# Substitutions in a nanobody against an Actinomycetes ATP-binding protein

The starting design was a 115-residue nanobody (VHH) that lay across several strands and adjoining loops of its target, an ATP-binding protein from Actinomycetes. All structures and outcomes here were computed rather than measured, with each effect judged from a predicted interface.

Target sequence: MRASAAYDGSESIGEARAVASDFLARVHAESGAAVGPDLGLVLPLVVSELVTNVRKYAPGPYMLELELVHDGLEVSVWDSDPALPAVREHDPTRIGGHGLEIVTAVATSLRMRRESVGKRLTATLPLR

Starting nanobody: QVQLQESGGGLVQPGGSLRLSCAASGSISSIKMEGWYRQPPGKQREWVATIGSSGKTTYADSVKGRFAISRDNAKNTVYLQMNDLKPEDTAVYYCNAIELGRWSWGQGTQVTVSS

Here is the predicted structure of the unmutated complex.
Amino acid sequence: MRASAAYDGSESIGEARAVASDFLARVHAESGAAVGPDLGLVLPLVVSELVTNVRKYAPGPYMLELELVHDGLEVSVWDSDPALPAVREHDPTRIGGHGLEIVTAVATSLRMRRESVGKRLTATLPLR
Amino acid sequence: QVQLQESGGGLVQPGGSLRLSCAASGSISSIKMEGWYRQPPGKQREWVATIGSSGKTTYADSVKGRFAISRDNAKNTVYLQMNDLKPEDTAVYYCNAIELGRWSWGQGTQVTVSS
Repeated sequence: MRASAAYDGSESIGEARAVASDFLARVHAESGAAVGPDLGLVLPLVVSELVTNVRKYAPGPYMLELELVHDGLEVSVWDSDPALPAVREHDPTRIGGHGLEIVTAVATSLRMRRESVGKRLTATLPLR
Repeated sequence: QVQLQESGGGLVQPGGSLRLSCAASGSISSIKMEGWYRQPPGKQREWVATIGSSGKTTYADSVKGRFAISRDNAKNTVYLQMNDLKPEDTAVYYCNAIELGRWSWGQGTQVTVSS
């Protein structure tokens, strides 16, 4: 099961969250009770953080992809900026720059890969 | 799959104009957005302009007011009109088409702005 959306960069973040909510409803309807209670909160959060990162640092179009896999739910954003995010030291006094830290705290993994143009960030979330 | 072919690049003096063309063929009915990117010498590819299926256009700040993207649906061709060209606009320009889950790219056309 897979959902994809493409954005020109001017849309509200709410449009991306709506795609995530619709996808989760499909997963629940088709998988039955295999979905854990926190995913309804975690998935929109991860989508919001990844999309916010793209909109702030990679002007132009991006794509959101959601995919149900064996061990979880993959959330991917592919943008046009090839620069990979740097790992930042934890600093509770830093203003901003915490979005990917939040993703790494709630996701099973966060993978980053440079593409021929731009990059793809993929977070894997547990279903339960 | 969509195939893209750019044309219209060349050498032009500062302040001059060029129009780039991008002809699309193949499974073009699946295209959601089209656009232009550029790669300046020694730099990474950067976004220039996008046109959506509705005709909505968006531009990078560095080209707003100087460049205009348009589409001729009868010819399946996207244009980039570049006016008031500057040396920093020198780059290989790439046409792009976005389908759900797929990015398609042309081969690129060189634009050189030099006196």

Numbering runs sequentially along each chain and follows no antibody scheme.

In CDR1, Met33 rested on target Ala6, Tyr7 and Asp8, where a strand runs into an acidic loop. In CDR2, Lys56 formed a salt bridge with target Asp8 and a hydrogen bond to Ser10. CDR3 covered the strands, with Leu100 on target Ser4 and Ala5, Ile98 on target Pro61 and Met63, and Trp103 on those two and Trp78.

The framework extended the interface. Trp47 lay along target Pro59, Gly60 and Pro61, Tyr37 met target Ser80, Gln44 met target Pro82, and Arg45 and Trp105 both touched target Val117.

## CDR2 and the acidic loop

The first trial introduced Gly52Lys/Lys56Arg/Thr58Lys. Gly52 had made no lasting contact, Lys56 had engaged target Asp8 and Ser10, and Thr58 had grazed the same pair. The combination was computed to be favorable and became the working design.

All three new side chains reached target Asp8. Arg56 kept the salt bridge to it and lay against Ser10, while Lys52 added a salt bridge to target Glu11. Extra positive charge probably suited this acidic loop, although no single substitution could be credited.

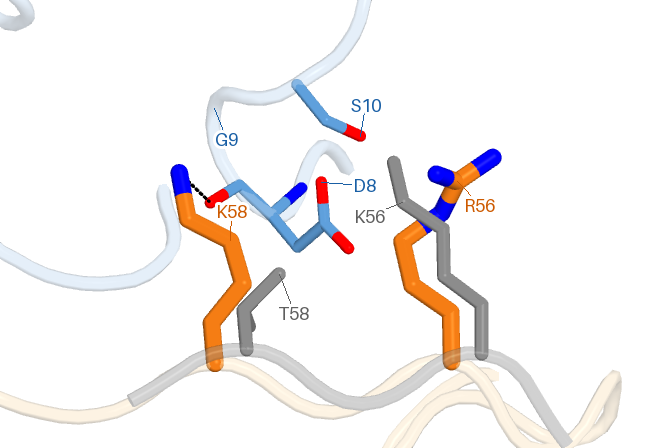
Lys56Arg and Thr58Lys beside target Asp8, Gly9 and Ser10, with old side chains in gray, new ones in orange and target residues in blue. The close-ups each come from a single predicted structure, whose polar contacts are dashed; a bond that most other predictions lack is treated as absent in the text.

## CDR3 and the target's strands

Trial 2 made Arg56Thr/Leu100Phe/Trp103Glu. Arg56 had paired with target Asp8, Leu100 had covered target Ser4 and Ala5, and Trp103 had rested on target Pro61, Met63 and Trp78. This was computed to be strongly unfavorable, and the nanobody could not be placed reliably. Putting a carboxylate on a nonpolar patch while removing a salt bridge was a plausible cause.

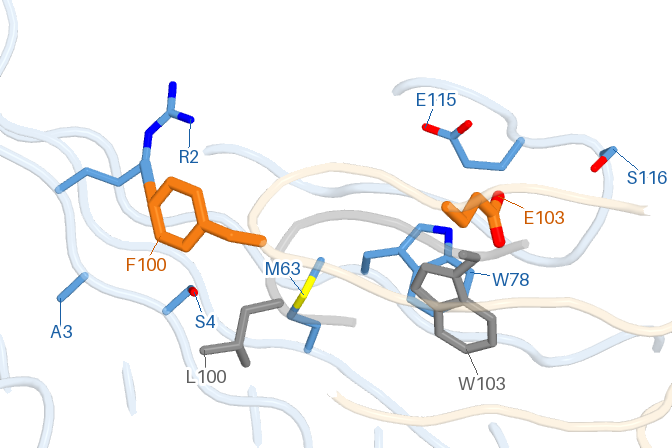
Trp103Glu and Leu100Phe with target residues including Ser4, Met63 and Trp78.

Ile98Leu/Leu100Ile/Gly101Met followed in trial 3. Ile98 had touched target Pro61 and Leu100 target Ser4 and Ala5, while Gly101 had only brushed the strands. The result was computed to be highly unfavorable. Leu98 met target Ala6 and Met63 instead of Pro61, and Ile100 and Met101 made only glancing contacts. Altered branching or the loss of a flexible glycine may have disturbed the loop, but the contacts did not explain so large an effect.

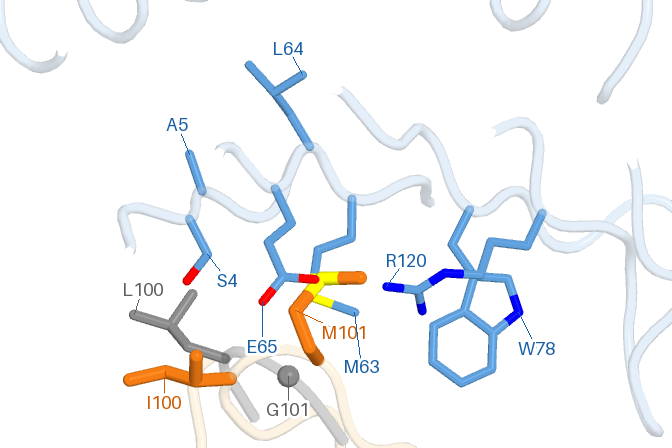
Gly101Met and Leu100Ile near target Ser4, Ala5, Met63, Glu65 and Trp78.

## The surface around target Asp8 and Pro61

Trial 4 combined Thr50Met/Lys52Tyr/Lys58His. Thr50 had sat at the edge of target Pro61, both lysines had touched target Asp8, and Lys52 had also paired with target Glu11. The set was computed to be strongly unfavorable, leaving no dependable pose. Losing two positive charges beside the acidic loop probably contributed, as might the added bulk.

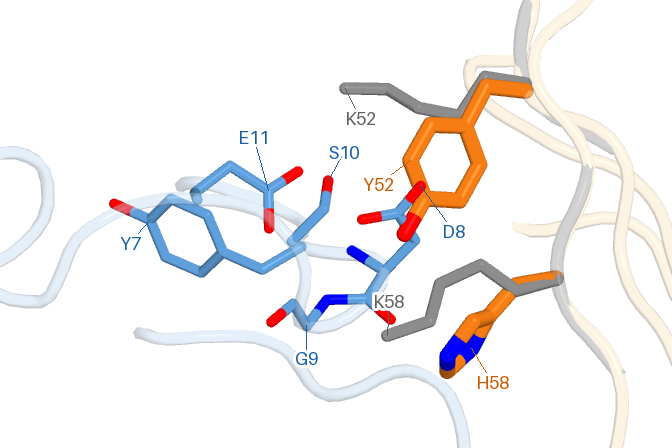
Lys52Tyr and Lys58His laid onto the working design's pose, beside target Tyr7 through Glu11.

In trial 5, Thr50Asn/Arg56Gly/Leu100Phe replaced residues that had, respectively, grazed target Pro61, engaged target Asp8 and Ser10, and covered target Ser4 and Ala5. The effect was computed to be about neutral, and the substitutions were not kept.

Gly56 made no lasting contact, but Asn50 hydrogen-bonded to target Asp8 and Lys52 to target Ser10, possibly in compensation. Phe100 still touched target Ser4. Because this variant tolerated both Phe100 and the loss of Arg56, Trp103Glu became the likeliest cause of the trial 2 result.

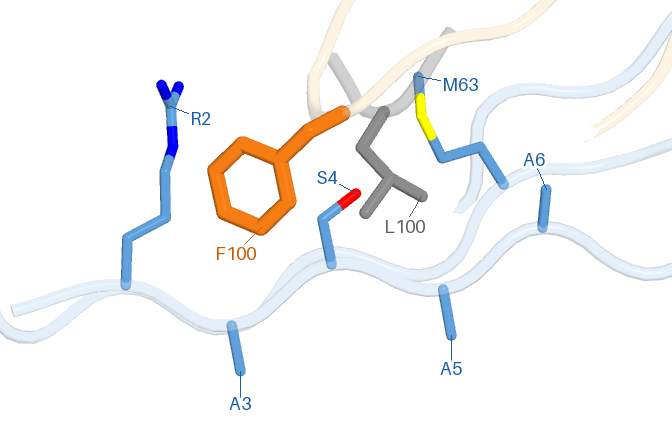
Leu100Phe alongside target Arg2 through Ala6 and Met63.

Trial 6 tested Met33Val/Thr50Trp/Gly101Tyr. Met33 had spanned target Ala6, Tyr7, Asp8 and Pro61, whereas Thr50 and Gly101 had hardly reached the target. Together these were computed to be very unfavorable, and the pose became uncertain. Two large aromatic rings may not have fitted where small residues had been, and valine may have been too short to replace methionine.

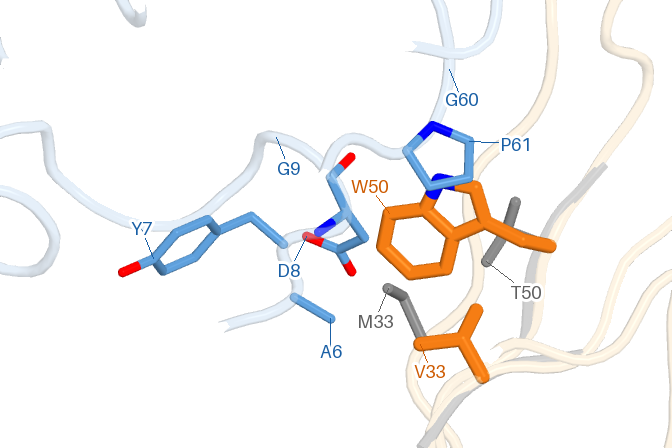
Met33Val and Thr50Trp superimposed on the working design's pose, with target Ala6, Tyr7, Asp8 and Pro61.

Thr50Asn/Lys52Leu/Arg102Thr made up trial 7. Lys52 had contacted target Asp8 and Glu11, while Thr50 and Arg102 had skimmed target Pro61 and Met63, respectively. The change was computed to be strongly unfavorable, with no reliable placement. Since Asn50 had been tolerated in trial 5, suspicion fell on the nonpolar leucine facing two carboxylates, though Arg102Thr could not be excluded.

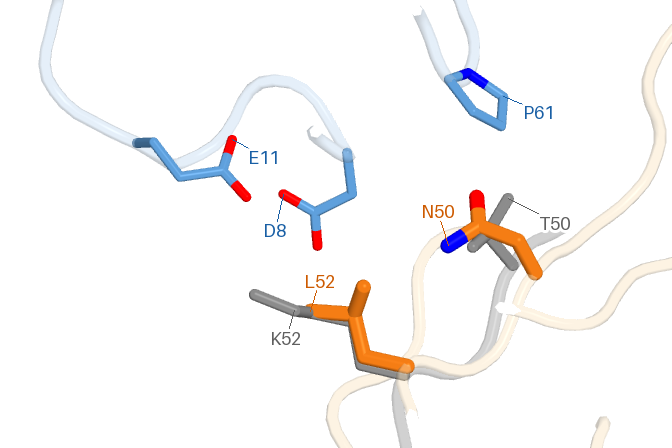
Lys52Leu and Thr50Asn with target Asp8, Glu11 and Pro61.

Trial 8 introduced Lys52Trp/Leu100Tyr/Trp103Gly. Lys52 had paired with target Glu11, Leu100 had lain on target Ser4 and Ala5, and Trp103 had covered target Pro61, Met63 and Trp78. This too was computed to be highly unfavorable and gave no trustworthy pose. Removing a salt bridge and a broad aromatic contact together probably weakened two parts of the modelled interface.

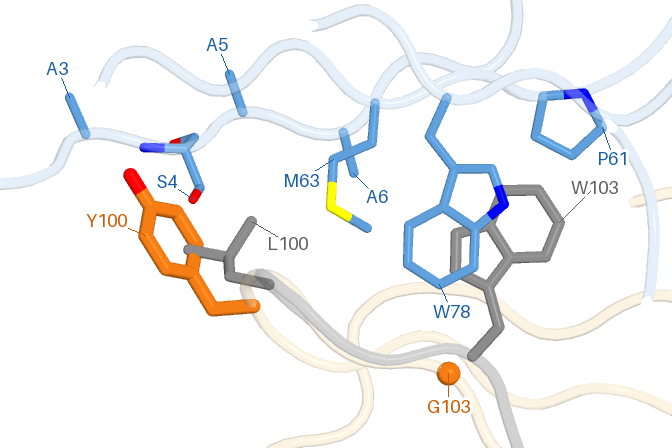
Leu100Tyr and Trp103Gly laid onto the working design's pose, near target Ser4, Ala5, Pro61, Met63 and Trp78.

## CDR1 and the target's first strand

Trial 9 made Met33Arg/Leu100Tyr/Arg102Tyr. Between them, Met33 and Leu100 had covered target Ser4 through Asp8 and Pro61, and Arg102 had brushed target Met63. The variant was computed to be unfavorable.

The nanobody shifted, with Arg33 forming a hydrogen bond to the backbone of target Ala6 and a salt bridge to Glu11. Tyr100 found no stable contact, and framework Tyr37 left target Ser80 and Val117. The new polar contacts apparently did not repay the lost packing.

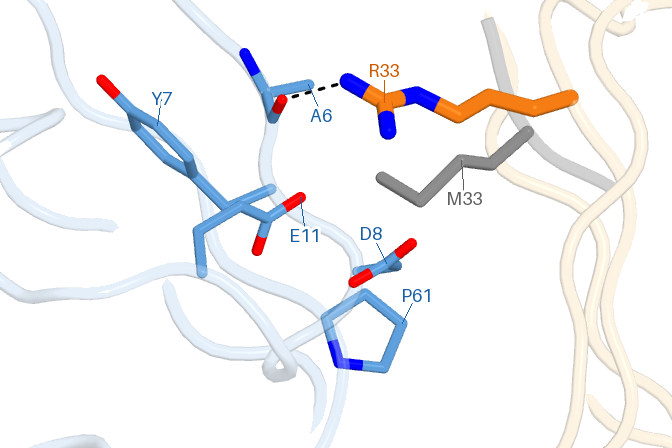
Met33Arg among target Ala6, Tyr7, Asp8, Glu11 and Pro61.

Met33Ile/Glu99Gln/Leu100Pro, in trial 10, changed the same two residues on the first strand, along with Glu99, which had scarcely reached target Met63. It was computed to be roughly neutral and was not carried forward. Ile33 held target Ala6, Tyr7 and Asp8, while binder Tyr37 and Thr50 picked up target Pro61. Pro100 only grazed target Ser4, which gained a hydrogen bond from the backbone of binder Gly101. The packing of Leu100 therefore seemed dispensable.

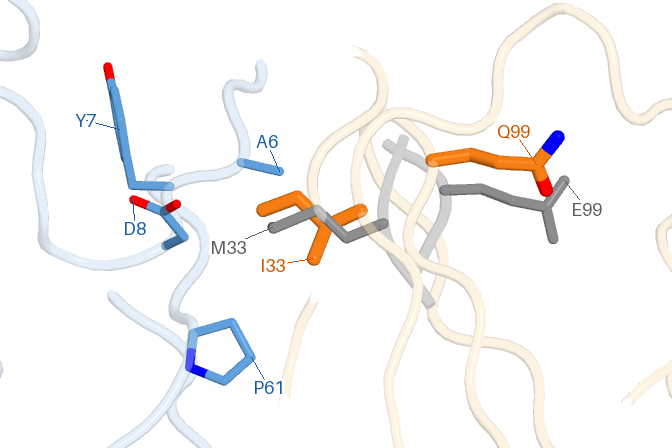
Met33Ile and Glu99Gln with target Ala6, Tyr7, Asp8 and Pro61.

Trial 11 tested Ile28Val/Met33Ile/Leu100Pro. Unlike Met33 and Leu100 on the first strand, Ile28 had made no regular target contact. Again the effect was computed to be about neutral, and the working design stayed unchanged. Val28 likewise found no partner, and Ile33 preserved most of the methionine's contacts, which probably explained the small difference.

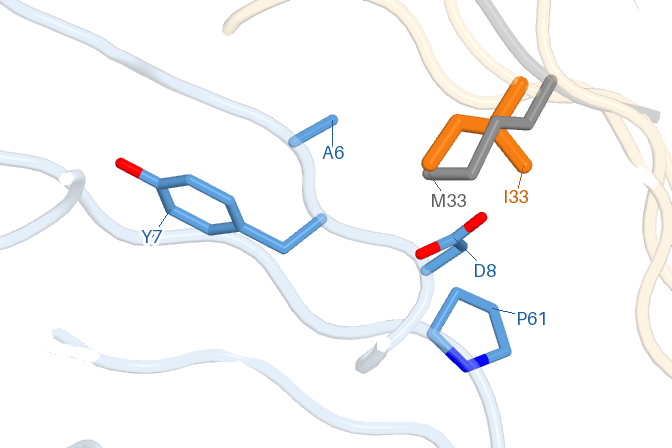
Met33Ile against target Ala6, Tyr7, Asp8 and Pro61.

Trial 12 tested Lys32Met/Met33Ile/Leu100Pro. Lys32 had made no regular target contact, while Met33 and Leu100 had lain along the first strand. This combination was computed to be favorable, and all three substitutions entered the working design.

Met32 settled on target Ala5 and Ala6, next to binder Ile33. Because Met33Ile/Leu100Pro had appeared in two neutral variants, Lys32Met was the likely source of the gain. A flexible, uncharged side chain plausibly suited the two alanines better than lysine had.

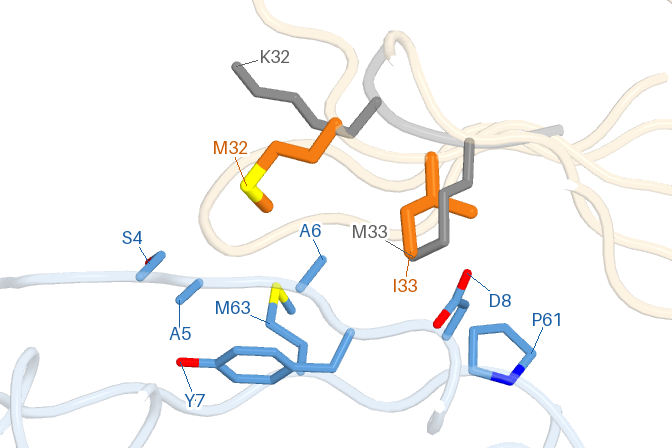
Met33Ile and Lys32Met beside target Ser4 through Asp8, Pro61 and Met63.

## The CDRs facing target Glu11 and Glu65

Trial 13 applied Thr50Gly/Lys52Arg/Arg56Lys. In the new working design, Thr50 had rested on target Pro61, Lys52 had paired with target Glu11, and Arg56 had paired with both target Asp8 and Glu11. The outcome was computed to be strongly unfavorable.

Arg52 bridged both carboxylates, but Lys56 only brushed target Ser10, Gly50 lost its contact, and Met32 came off the target's alanines. Net charge was unchanged, which suggested that the placement of charges and the nearby packing also mattered.

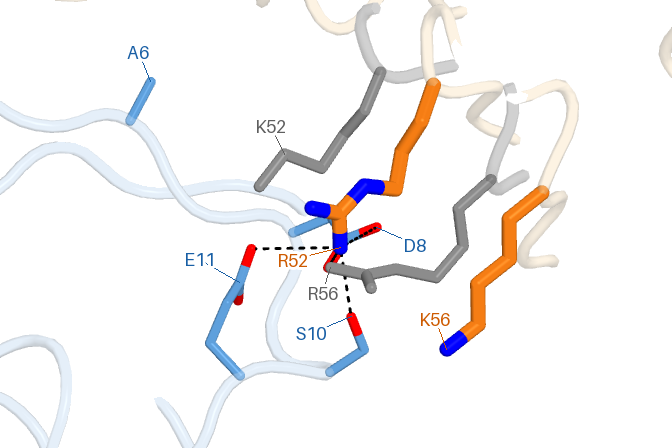
Lys52Arg and Arg56Lys with target Ala6, Asp8, Ser10 and Glu11.

Next came Lys52His/Lys58Asn/Gly101Tyr in trial 14. Lys52 had engaged target Asp8 and Glu11, Lys58 had touched target Asp8 and hydrogen-bonded to its backbone, and the Gly101 backbone had hydrogen-bonded to target Glu65. The set was computed to be unfavorable.

Tyr101 spread over target Arg2, Ala3, Ser4 and Glu65, and Asn58 kept its backbone hydrogen bond, but His52 hardly reached the acidic loop. The added aromatic packing seemingly failed to offset the lost charges.

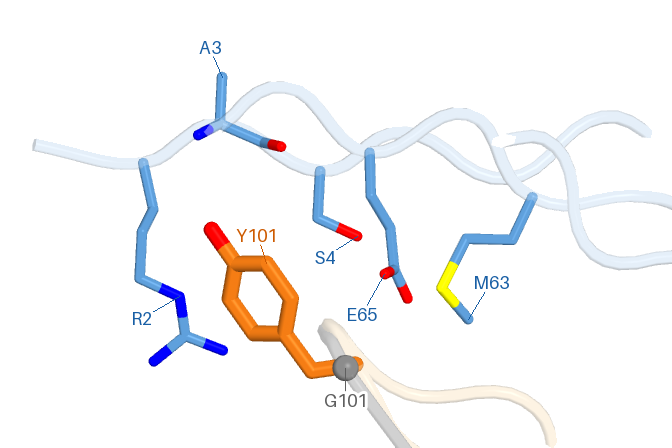
Gly101Tyr near target Arg2, Ala3, Ser4, Met63 and Glu65.

Trial 15 combined Arg56Lys/Ile98Trp/Gly101Asn. Arg56 had bridged target Asp8 and Glu11, Ile98 had touched target Pro61, and Gly101 had hydrogen-bonded to target Glu65. These substitutions were computed to be very unfavorable, and no clear pose emerged. Tryptophan may have crowded the middle of the interface, although either other change could have contributed.

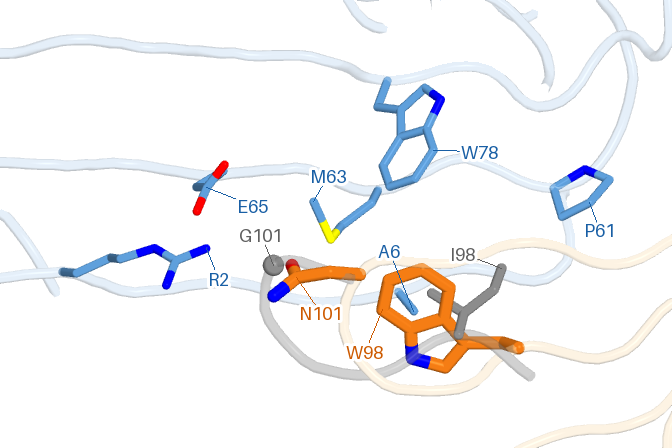
Ile98Trp and Gly101Asn with target Ala6, Pro61, Met63, Glu65 and Trp78.

In trial 16, the substitutions were Met32Ile/Ile33Ser/Lys52Tyr. Met32 and Ile33 had covered target Ala5 through Asp8, and Lys52 had paired with target Glu11. The variant was computed to be strongly unfavorable and could not be positioned with confidence. A small polar serine probably gave up strand packing while tyrosine removed a salt bridge.

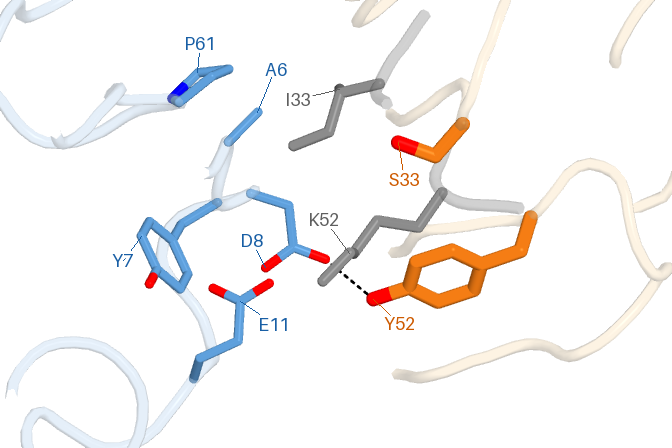
Lys52Tyr and Ile33Ser beside target Ala6, Tyr7, Asp8, Glu11 and Pro61.

## The whole interface

The best design overall came from trial 12 and carried Lys32Met/Met33Ile/Gly52Lys/Lys56Arg/Thr58Lys/Leu100Pro. Relative to the start, these substitutions were computed to be favorable, and the interface was predicted with moderate confidence.

Final nanobody: QVQLQESGGGLVQPGGSLRLSCAASGSISSIMIEGWYRQPPGKQREWVATIKSSGRTKYADSVKGRFAISRDNAKNTVYLQMNDLKPEDTAVYYCNAIEPGRWSWGQGTQVTVSS

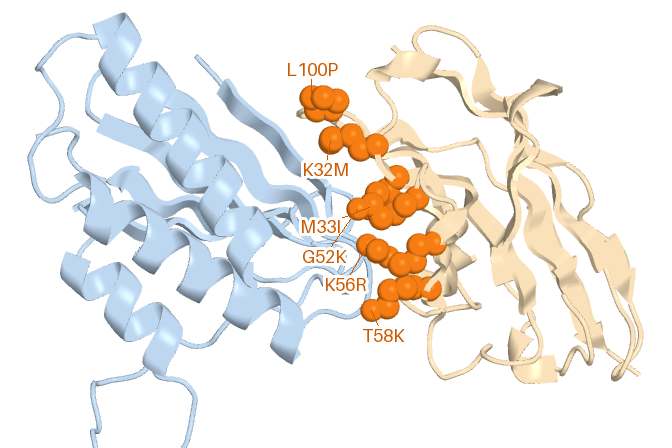
The final complex, with the target in pale blue, the nanobody in pale orange and side chains that differ from the start as orange spheres.

The predictions favored a binder with positive side chains facing target Asp8 and Glu11, best arranged as Lys52, Arg56 and Lys58. Along the target's first strand they favored nonpolar residues: methionine at binder position 32 and isoleucine or methionine at 33. Around target Pro61 and Trp78, they favored keeping binder Ile98 and Trp103, with a modest side chain at 50 and glycine at 101. Position 100 accepted leucine, phenylalanine or proline. Framework Tyr37, Gln44, Arg45, Trp47 and Trp105 also carried the interface but were never varied.

Because substitutions came in groups, the cautions for single positions remained inferences. The predictions argued against uncharged replacements for Lys52, small or charged residues at 33, bulky residues at 50, and the loss of Ile98, Gly101 or Trp103.